Fitting a minibinder to a streptococcal thioesterase domain

How does a small protein grip a surface that mixes greasy side chains, exposed backbone and charged loops? Nonpolar groups gain from burial only if they fit, while polar groups must trade water for an equally good partner. That was the problem posed by this site on a thioesterase domain-containing protein from Streptococcus.

The target sequence was: MSDNHLHEIRVFENFDMVSFEKGHVIVTTEVVDKSLNYYGFAHGGYIFTLCDQISGLVSISTGFDAVTLQSSINYLKSGKLGDTLLIDGRCVHDGRTTKVVDVTVTNQLKQEVAKATFTMFVTGKRKDD

The 79-residue binder started as: MTELQYKARREANRQLLEIILKTGKKLAGDGDMDGLKVTKIDPDYKEDPDDPDKITVDLTVEVTVNGKSETVTRTITVN

Predicted starting complex, target first:
């Protein structure tokens, strides 16, 4: 019986929050089996989705809900099983309609794994509940 | 990581964000969230050897807005 099973990739909320400040959120994640592509490296989609989620958290940290309008990402180094990735998201433009978030992903050796920029579109003030 | 451990981490992250934003809004009152900072984040994941299908997470979160601080503690049970 051939193995046609697609690998599950775990992304959302697979992180530990390190710091949360207005306009600046830092989390870590560990690259695990469920984070890998077919070549055994951290899947590009896994890294991108974490960057996107952190950009949303950065927007929320400024008091606003927002959705991603545009993004770009450069993958600079492969993530490997067992790597600890630090994802550092910083608001570099805090506008009324848009926010721009720079995201840097580094490994436990402080080498850059990815860099991204997200333009977030503000959808409203953060609701209480 | 096991499925239960992932589930516990996801729920802890969800509740951590809820605490930060709700407490931050409370401290800000009518003002904006200037100076919002979490000064303490301390999830403590506990497994019970007598109940391997359960993880308990103790959260301690200190939220500061404009020099006012509040510490929130919460215990989460994940099955």
């Amino acid at each position: 019986m051939s193995d046609n099973h697609l690998h599950e990739i775990r992304v959302f909320e697979n992180f530990d929050m390190v710091s949360f400040e207005k306009g600046h959120v830092i989390v870590t994640t560990e690259v695990v089996d469920k984070s890998l592509n077919y070549y055994g490296f951290a899947h590009g989609g896994y890294i991108f989705t974490l960057c996107d989620q952190i950009s949303g958290l950065v927007s929320i940290s400024t008091g606003f809900d927002a959705v991603t309008l545009q993004s770009s990402i450069n993958y600079l180094k492969s993530g490997k099983l067992g790597d600890t990735l630090l994802i550092d998201g910083r608001c570099v433009h805090d506008g009324r309609t848009t926010k721009v978030v720079d995201v840097t992903v580094t490994n436990q050796l402080k080498q850059e794994v990815a860099k991204a920029t997200f333009t977030m579109f503000v959808t409203g003030k953060r609701k209480d509940d | 990581m096991t499925e239960l451990q992932y589930k516990a981490r996801r729920e802890a992250n969800r509740q951590l964000l809820e605490i930060i934003l709700k407490t931050g809004k409370k401290l800000a009152g009518d003002g904006d969230m200037d100076g919002l900072k979490v000064t303490k984040i301390d999830p403590d994941y506990k497994e019970d050897p007598d109940d391997p299908d359960k993880i308990t997470v103790d959260l301690t979160v200190e939220v500061t807005v404009n020099g006012k601080s509040e510490t929130v503690t919460r215990t989460i049970t994940v099955n």

Every structure and binding outcome here was computed from a model, and none was measured. Each trial altered the current lead, the best design so far, beginning with the starting sequence. All substitutions were in the binder.

Trial 1. We began with V38A, in a binder loop. The valine lay against target F20, and the two residues shared a backbone hydrogen bond. The variant's interface was predicted to bind better, and it became the current lead. Alanine kept the hydrogen bond and gave up the side-chain contact. A smaller residue may have let the two backbones meet more comfortably.

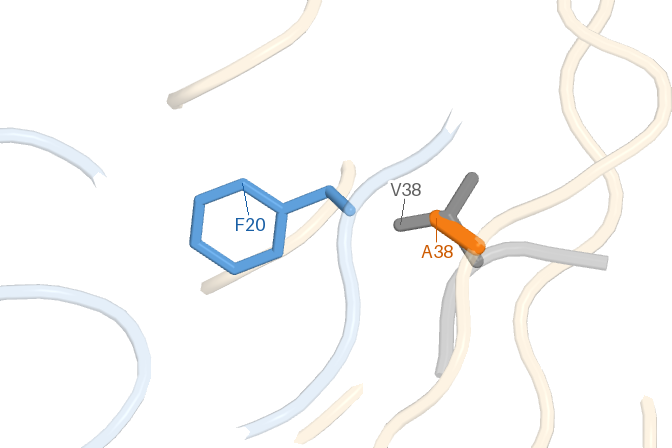
V38A beside target F20, with the old side chain gray, the new one orange and target residues blue. These views use one predicted model apiece and draw its polar contacts as dashes; the text goes by what most predictions agree on, which may be fewer bonds.

Trial 2. A38R replaced that alanine, whose link to target F20 ran through the backbone. Judged against the current lead, the variant's predicted hold was far looser, so alanine stayed. The model could not place this binder reliably, leaving no contacts to interpret. Arginine was probably too large for a spot so close to the target's main chain.

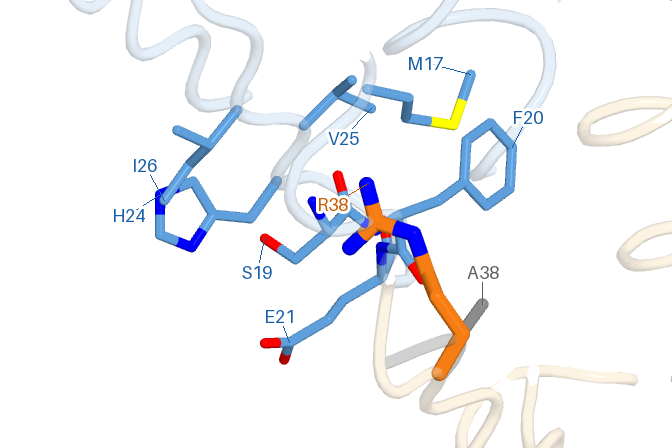
A38R laid onto the earlier design's pose, near target M17, S19, F20, E21, H24, V25 and I26.

Trial 3. L17W changed a leucine in the binder's first helix that nestled against target F20 and L57. Per the model, binding moved sharply downward, and leucine was retained. Tryptophan reached both residues and target I60 too, but binder L21 lost touch with F20. The big ring seemed to gain its reach by disturbing the packing next door.

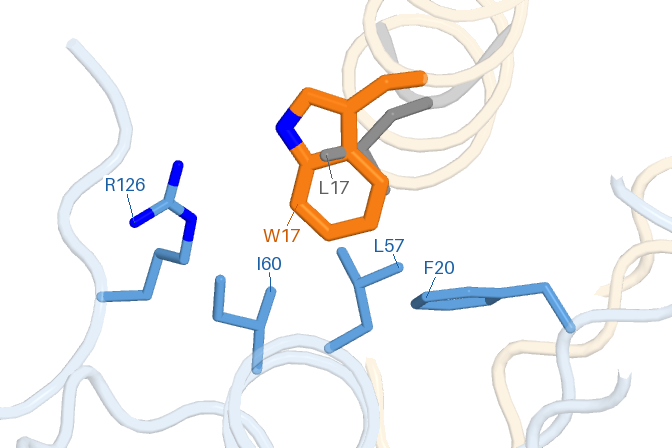
L17W with target F20, L57, I60 and R126.

Trial 4. I41M lay in the binder's first strand, where isoleucine rested on target M17 and S19. Predicted binding remained comparable, and the current lead stood. Methionine kept those neighbors and added target V18. The position apparently accepted either a branched or a flexible nonpolar chain, without rewarding the extra contact.

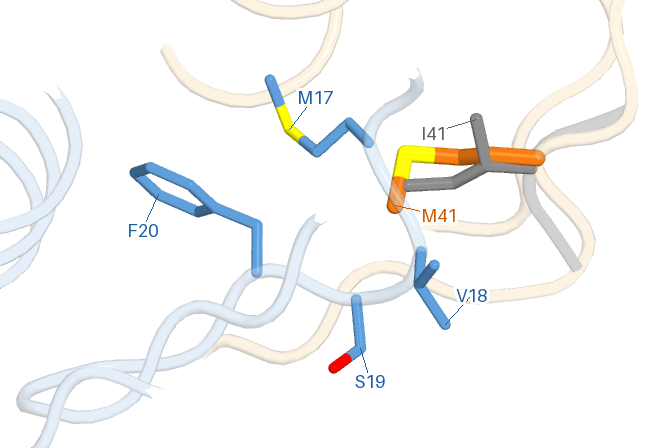
I41M with target M17, V18, S19 and F20.

Trial 5. N13S shortened a helix residue that touched target F15 and hydrogen-bonded to its backbone. With serine in place, modelled binding was about the same, so asparagine stayed. Serine still touched F15 but lacked the hydrogen bond. Elsewhere, binder M1 and Y6 met target N14, and binder I41 met target V18. Either these contacts compensated, or the bond had been worth little.

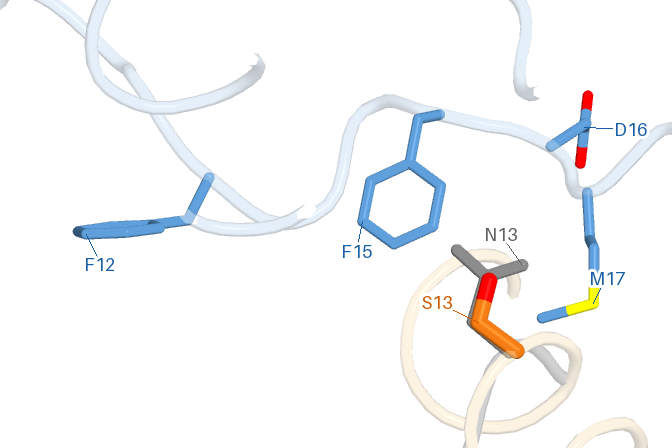
N13S with target F12, F15, D16 and M17.

Trial 6. R10H replaced a helix arginine that formed a salt bridge with target E13 but also sat near the target's own R10. The variant's predicted binding paralleled the current lead, which was kept. Histidine still leaned on E13, with neither the bridge nor the like-charge encounter. Losing an attraction and a repulsion together may have roughly cancelled out.

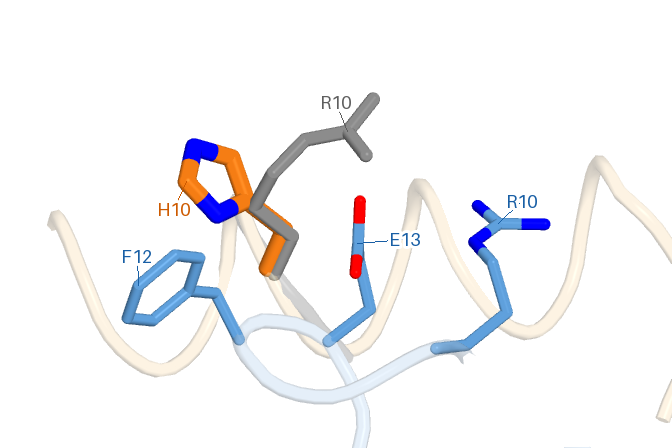
Binder R10H with target R10, F12 and E13.

Trial 7. A38I returned to the loop alanine that was hydrogen-bonded through its backbone to target F20. This interface was predicted to bind worse, and alanine remained. Isoleucine preserved the bond and touched F20, as valine had, while binder I41 lost target S19 and binder L16 gained target M17. With valine, isoleucine and arginine all trailing alanine, limited room was the simplest explanation.

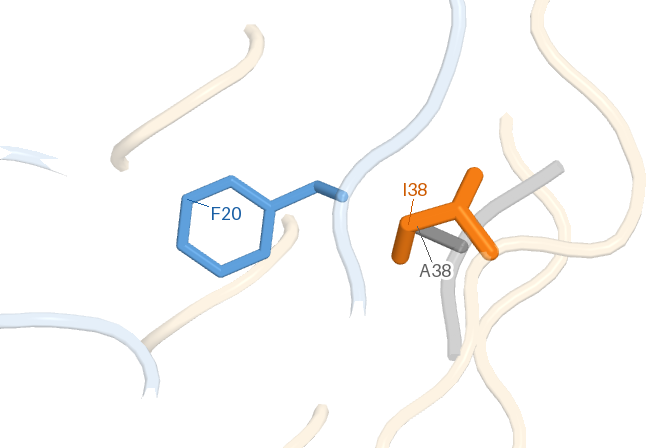
A38I beside target F20.

Trial 8. L16I/M33P/D34N combined a helix substitution with two in a loop. Binder L16 and M33 had no consistent target partner, while D34 formed a salt bridge with target K22. The variant's computed hold was firmer, and all three substitutions entered the current lead. I16 grazed target M17, P33 made no lasting contact, and N34 lay against K22 with a hydrogen bond. Binder T39 gained target S19, while binder L36 lost its backbone bond to K22. Proline may have stiffened the loop, but no substitution could be credited individually.

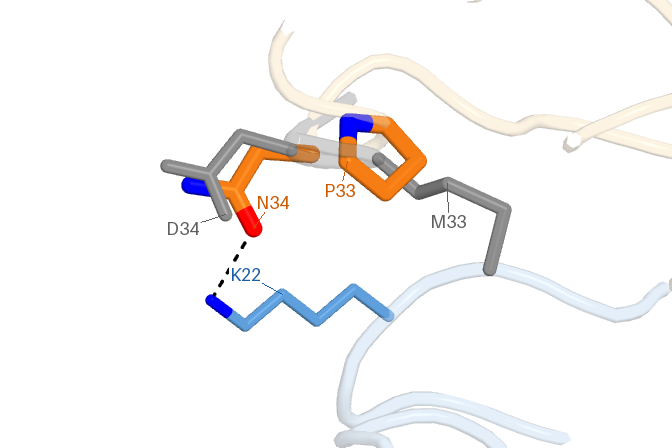
D34N and M33P with target K22.

Trial 9. L36R put a positive charge in the same loop, where leucine had rested against target F20. Per the model, binding moved upward, making this the current lead. Arginine left F20 and formed a salt bridge with target D128, while binder N34 switched from target K22 to the backbone of T62. The long, charged side chain probably helped by tying the loop to the target's acidic tail.

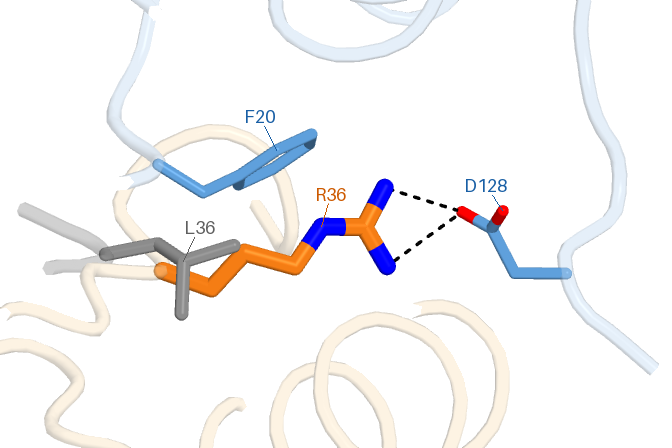
L36R with target F20 and D128.

Trial 10. K25T changed a helix lysine that hydrogen-bonded to the backbone of target K127 and lay along D128. Predicted binding remained comparable, and lysine stayed. Threonine bonded to the backbone of D128 instead, touching both that residue and D129. The tail seemed able to offer a shorter polar side chain an equivalent partner, so positive charge here looked dispensable.

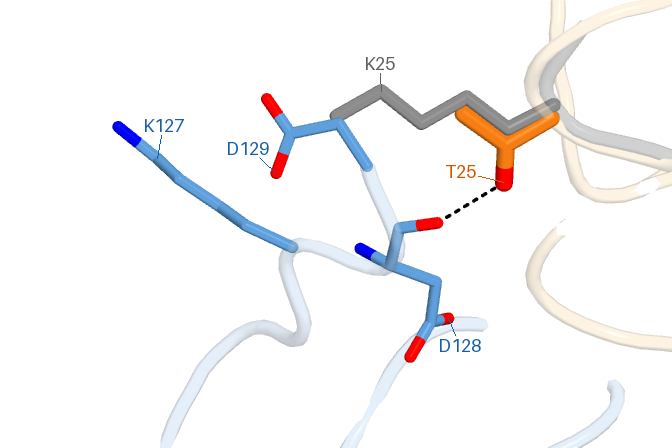
K25T with target K127, D128 and D129.

Trial 11. R10K/K25R/K37R exchanged basic residues for one another. Binder R10 had bridged to target E13, K25 had engaged target K127 and D128, and loop residue K37 had touched target E21. With these in place, modelled binding was far weaker, and none was kept. K10 touched E13 without a salt bridge, R25 only skimmed the tail, and R37 shifted to target F20, bonding to its backbone. The blame could not be assigned, but conserving charge had clearly not conserved the interactions.

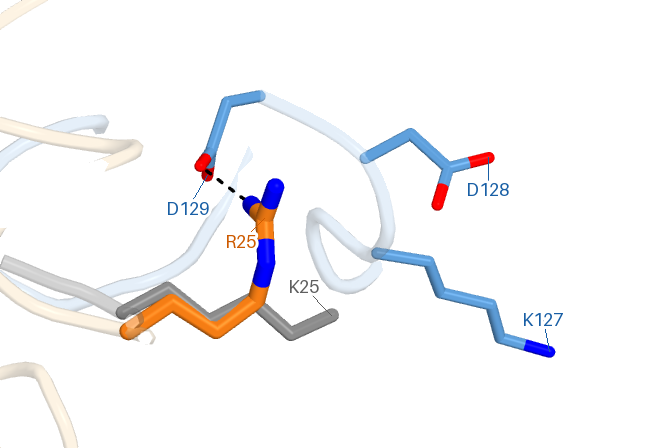
K25R with target K127, D128 and D129.

Trial 12. R36W replaced the loop arginine paired with target D128. In the prediction, the variant underperformed the current lead by a wide margin and was dropped. Tryptophan only brushed target F20, E21 and K22, and a new salt bridge from binder R9 to target D16 did not rescue it. The rigid ring apparently sacrificed the charge pair without finding a place to settle.

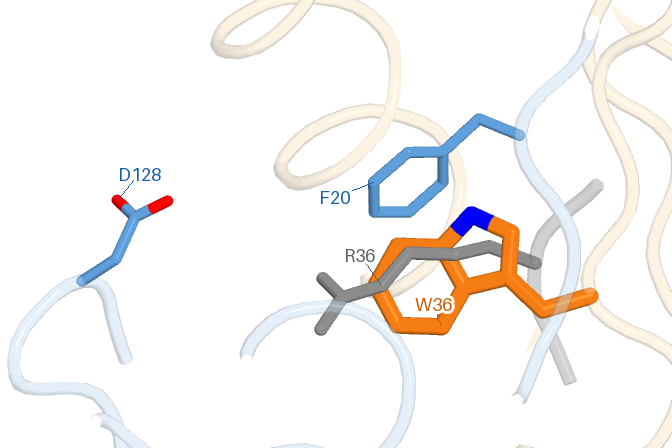
R36W with target F20 and D128.

Trial 13. L21H altered a helix leucine seated against target F20 and I60. The interface was predicted to bind worse, so leucine remained. Histidine lay against target R126 instead and hydrogen-bonded to it. That polar contact, even with small packing gains elsewhere, probably could not repay leaving the hydrophobic patch less covered.

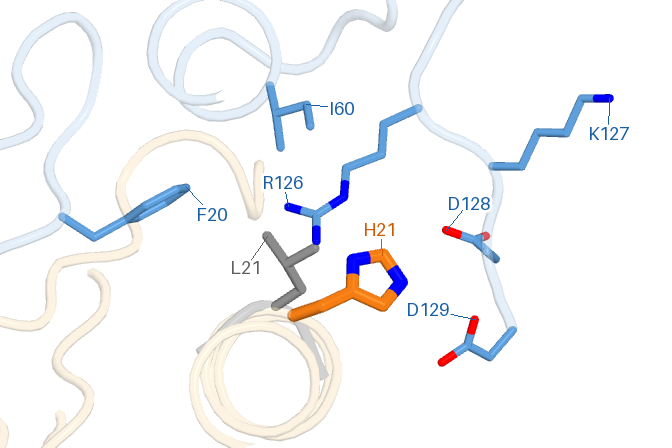
L21H with target F20, I60, R126, K127, D128 and D129.

Trial 14. R36Y again changed the arginine that bridged to target D128. Judged against the current lead, the predicted hold was looser, and arginine stayed. Tyrosine rested on target F20, as leucine had, while binder N34 traded target T62 for R126 and binder L17 lost target L57. Leucine, tryptophan and tyrosine all lacked the bridge, which suggested that charge pairing mattered more here than nonpolar surface.

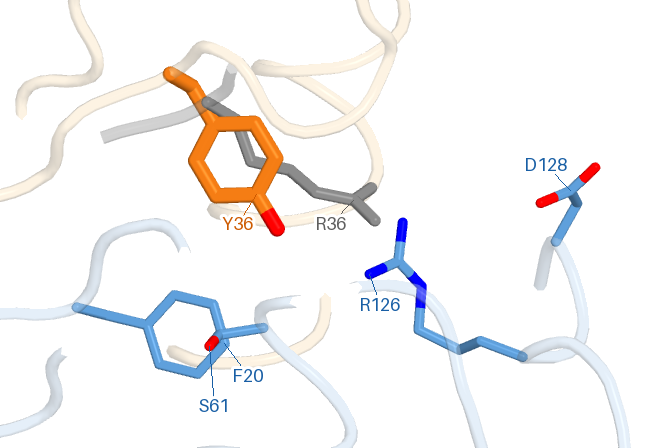
R36Y with target F20, S61, R126 and D128.

Trial 15. D32E lengthened a loop aspartate that had only fleeting contact with target K22. Per the model, binding moved downward, and the substitution was discarded. Glutamate formed a salt bridge with target K125 and binder R36 gained target F20, but binder L21 lost F20. Reaching the new partner may have shifted the hydrophobic packing, though the contacts did not establish the cause.

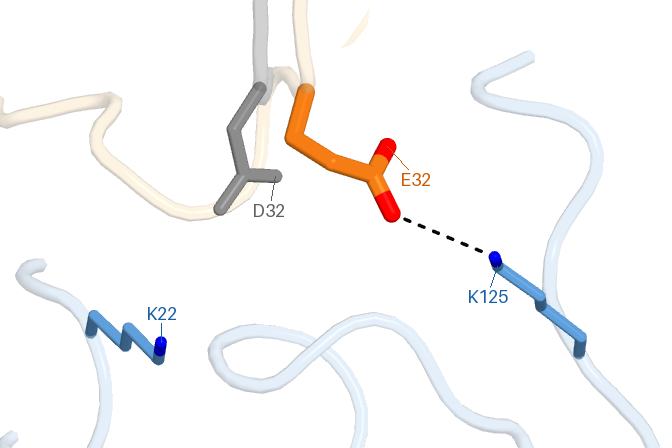
D32E with target K22 and K125.

Trial 16. Y6N/N34H/T39M spanned the helix and loop. Binder Y6 had lain against target R10, E13 and K34, binder N34 had bonded to the backbone of target T62 and G63, and T39 had touched target S19. Predicted binding deteriorated greatly, and the current lead stood. N6 retained only E13, H34 touched G63 and D129 without those hydrogen bonds, and M39 stayed on S19. Binder E3 also lost its bridge to target R10, and binder L21 lost target F20. Any of these losses might have contributed.

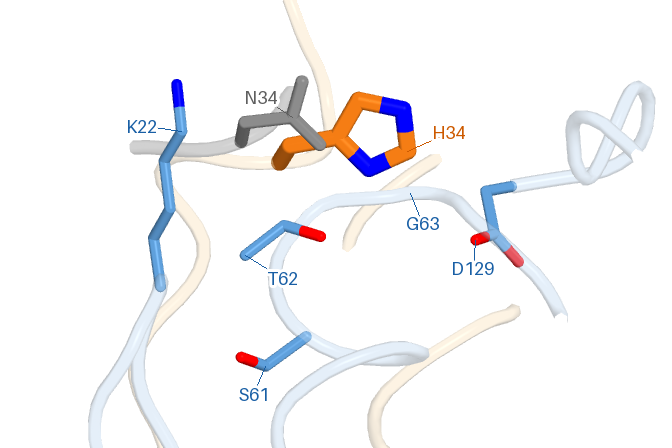
N34H with target K22, S61, T62, G63 and D129.

Trial 17. N13V revisited the helix asparagine bonded to the backbone of target F15. With valine in place, computed binding was far weaker, so asparagine was retained. Valine touched F15 without the hydrogen bond, but so had serine, which was tolerated in an earlier lead. The missing bond alone was therefore a poor explanation. More likely, a branched, nonpolar side chain suited neither the helix nor the polar backbone facing it.

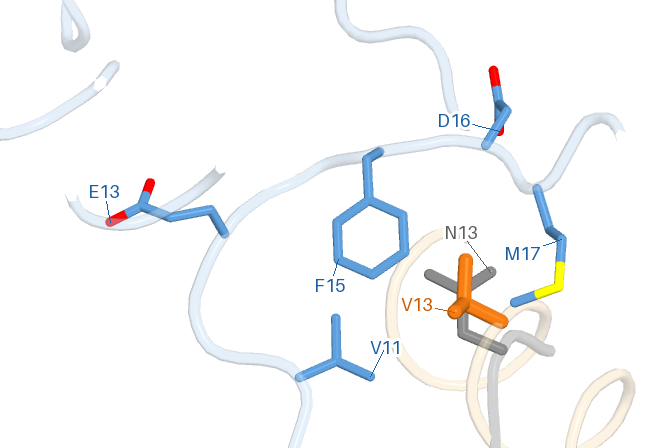
N13V with target V11, E13, F15, D16 and M17.

Trial 18. L17P replaced the helix leucine in contact with target F20 and L57. The variant's predicted binding fell far short of the current lead, and leucine stayed. Proline touched target M17 and F20 but not L57, and binder N34 lost its bond to target T62. Lacking a backbone NH, proline probably distorted the helix as well as underfilling a space that tryptophan had seemed to crowd.

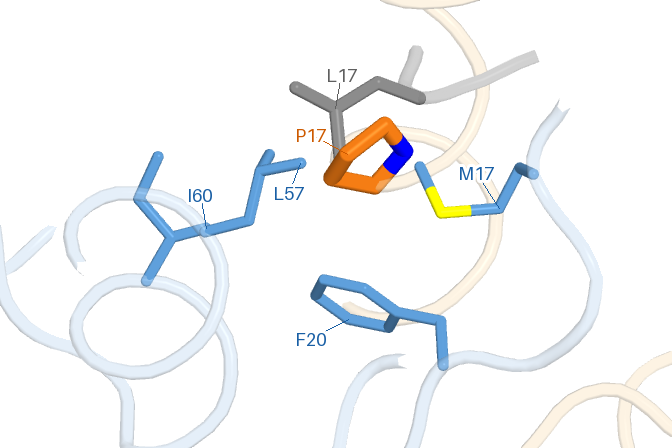
L17P with target M17, F20, L57 and I60.

The best design overall came from trial 9 and carried L16I/M33P/D34N/L36R/V38A. It was predicted to bind far better than the start, and its interface was modelled with confidence.

Its sequence was: MTELQYKARREANRQILEIILKTGKKLAGDGDPNGRKATKIDPDYKEDPDDPDKITVDLTVEVTVNGKSETVTRTITVN

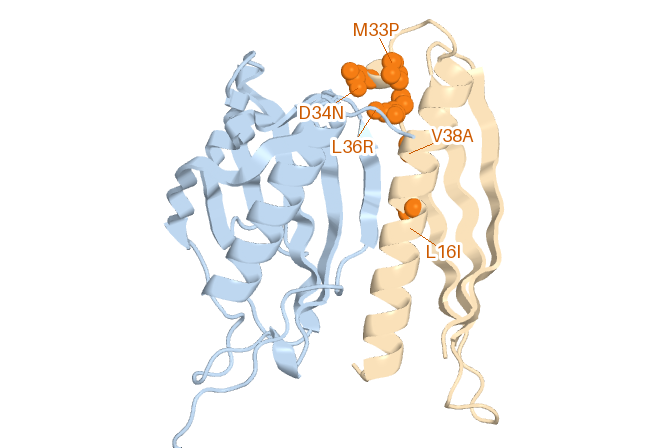
The whole final complex, with the target pale blue, the binder pale orange and side chains that differ from the start as orange spheres.

So what did this target want? The predictions favored a closely fitted hydrophobic center, with binder L17, I20 and L21 covering target F20 and the leucines extending to L57 and I60. Beside it, they favored a small alanine at binder position 38, where the two backbones paired, and arginine at 36 to reach target D128. Position 13 suited a small polar residue, either asparagine or serine. Binder Y6 and N34 also made interface contacts, although neither was tested alone.

The edges were more forgiving, accepting histidine at binder position 10, threonine at 25 and methionine at 41 with no predicted gain. The predictions argued against bulk at 38, tryptophan or proline at 17, histidine at 21, aromatic rings at 36, valine at 13 and glutamate at 32. Above all, they favored preserving the fit around target F20 over collecting new contacts at its expense.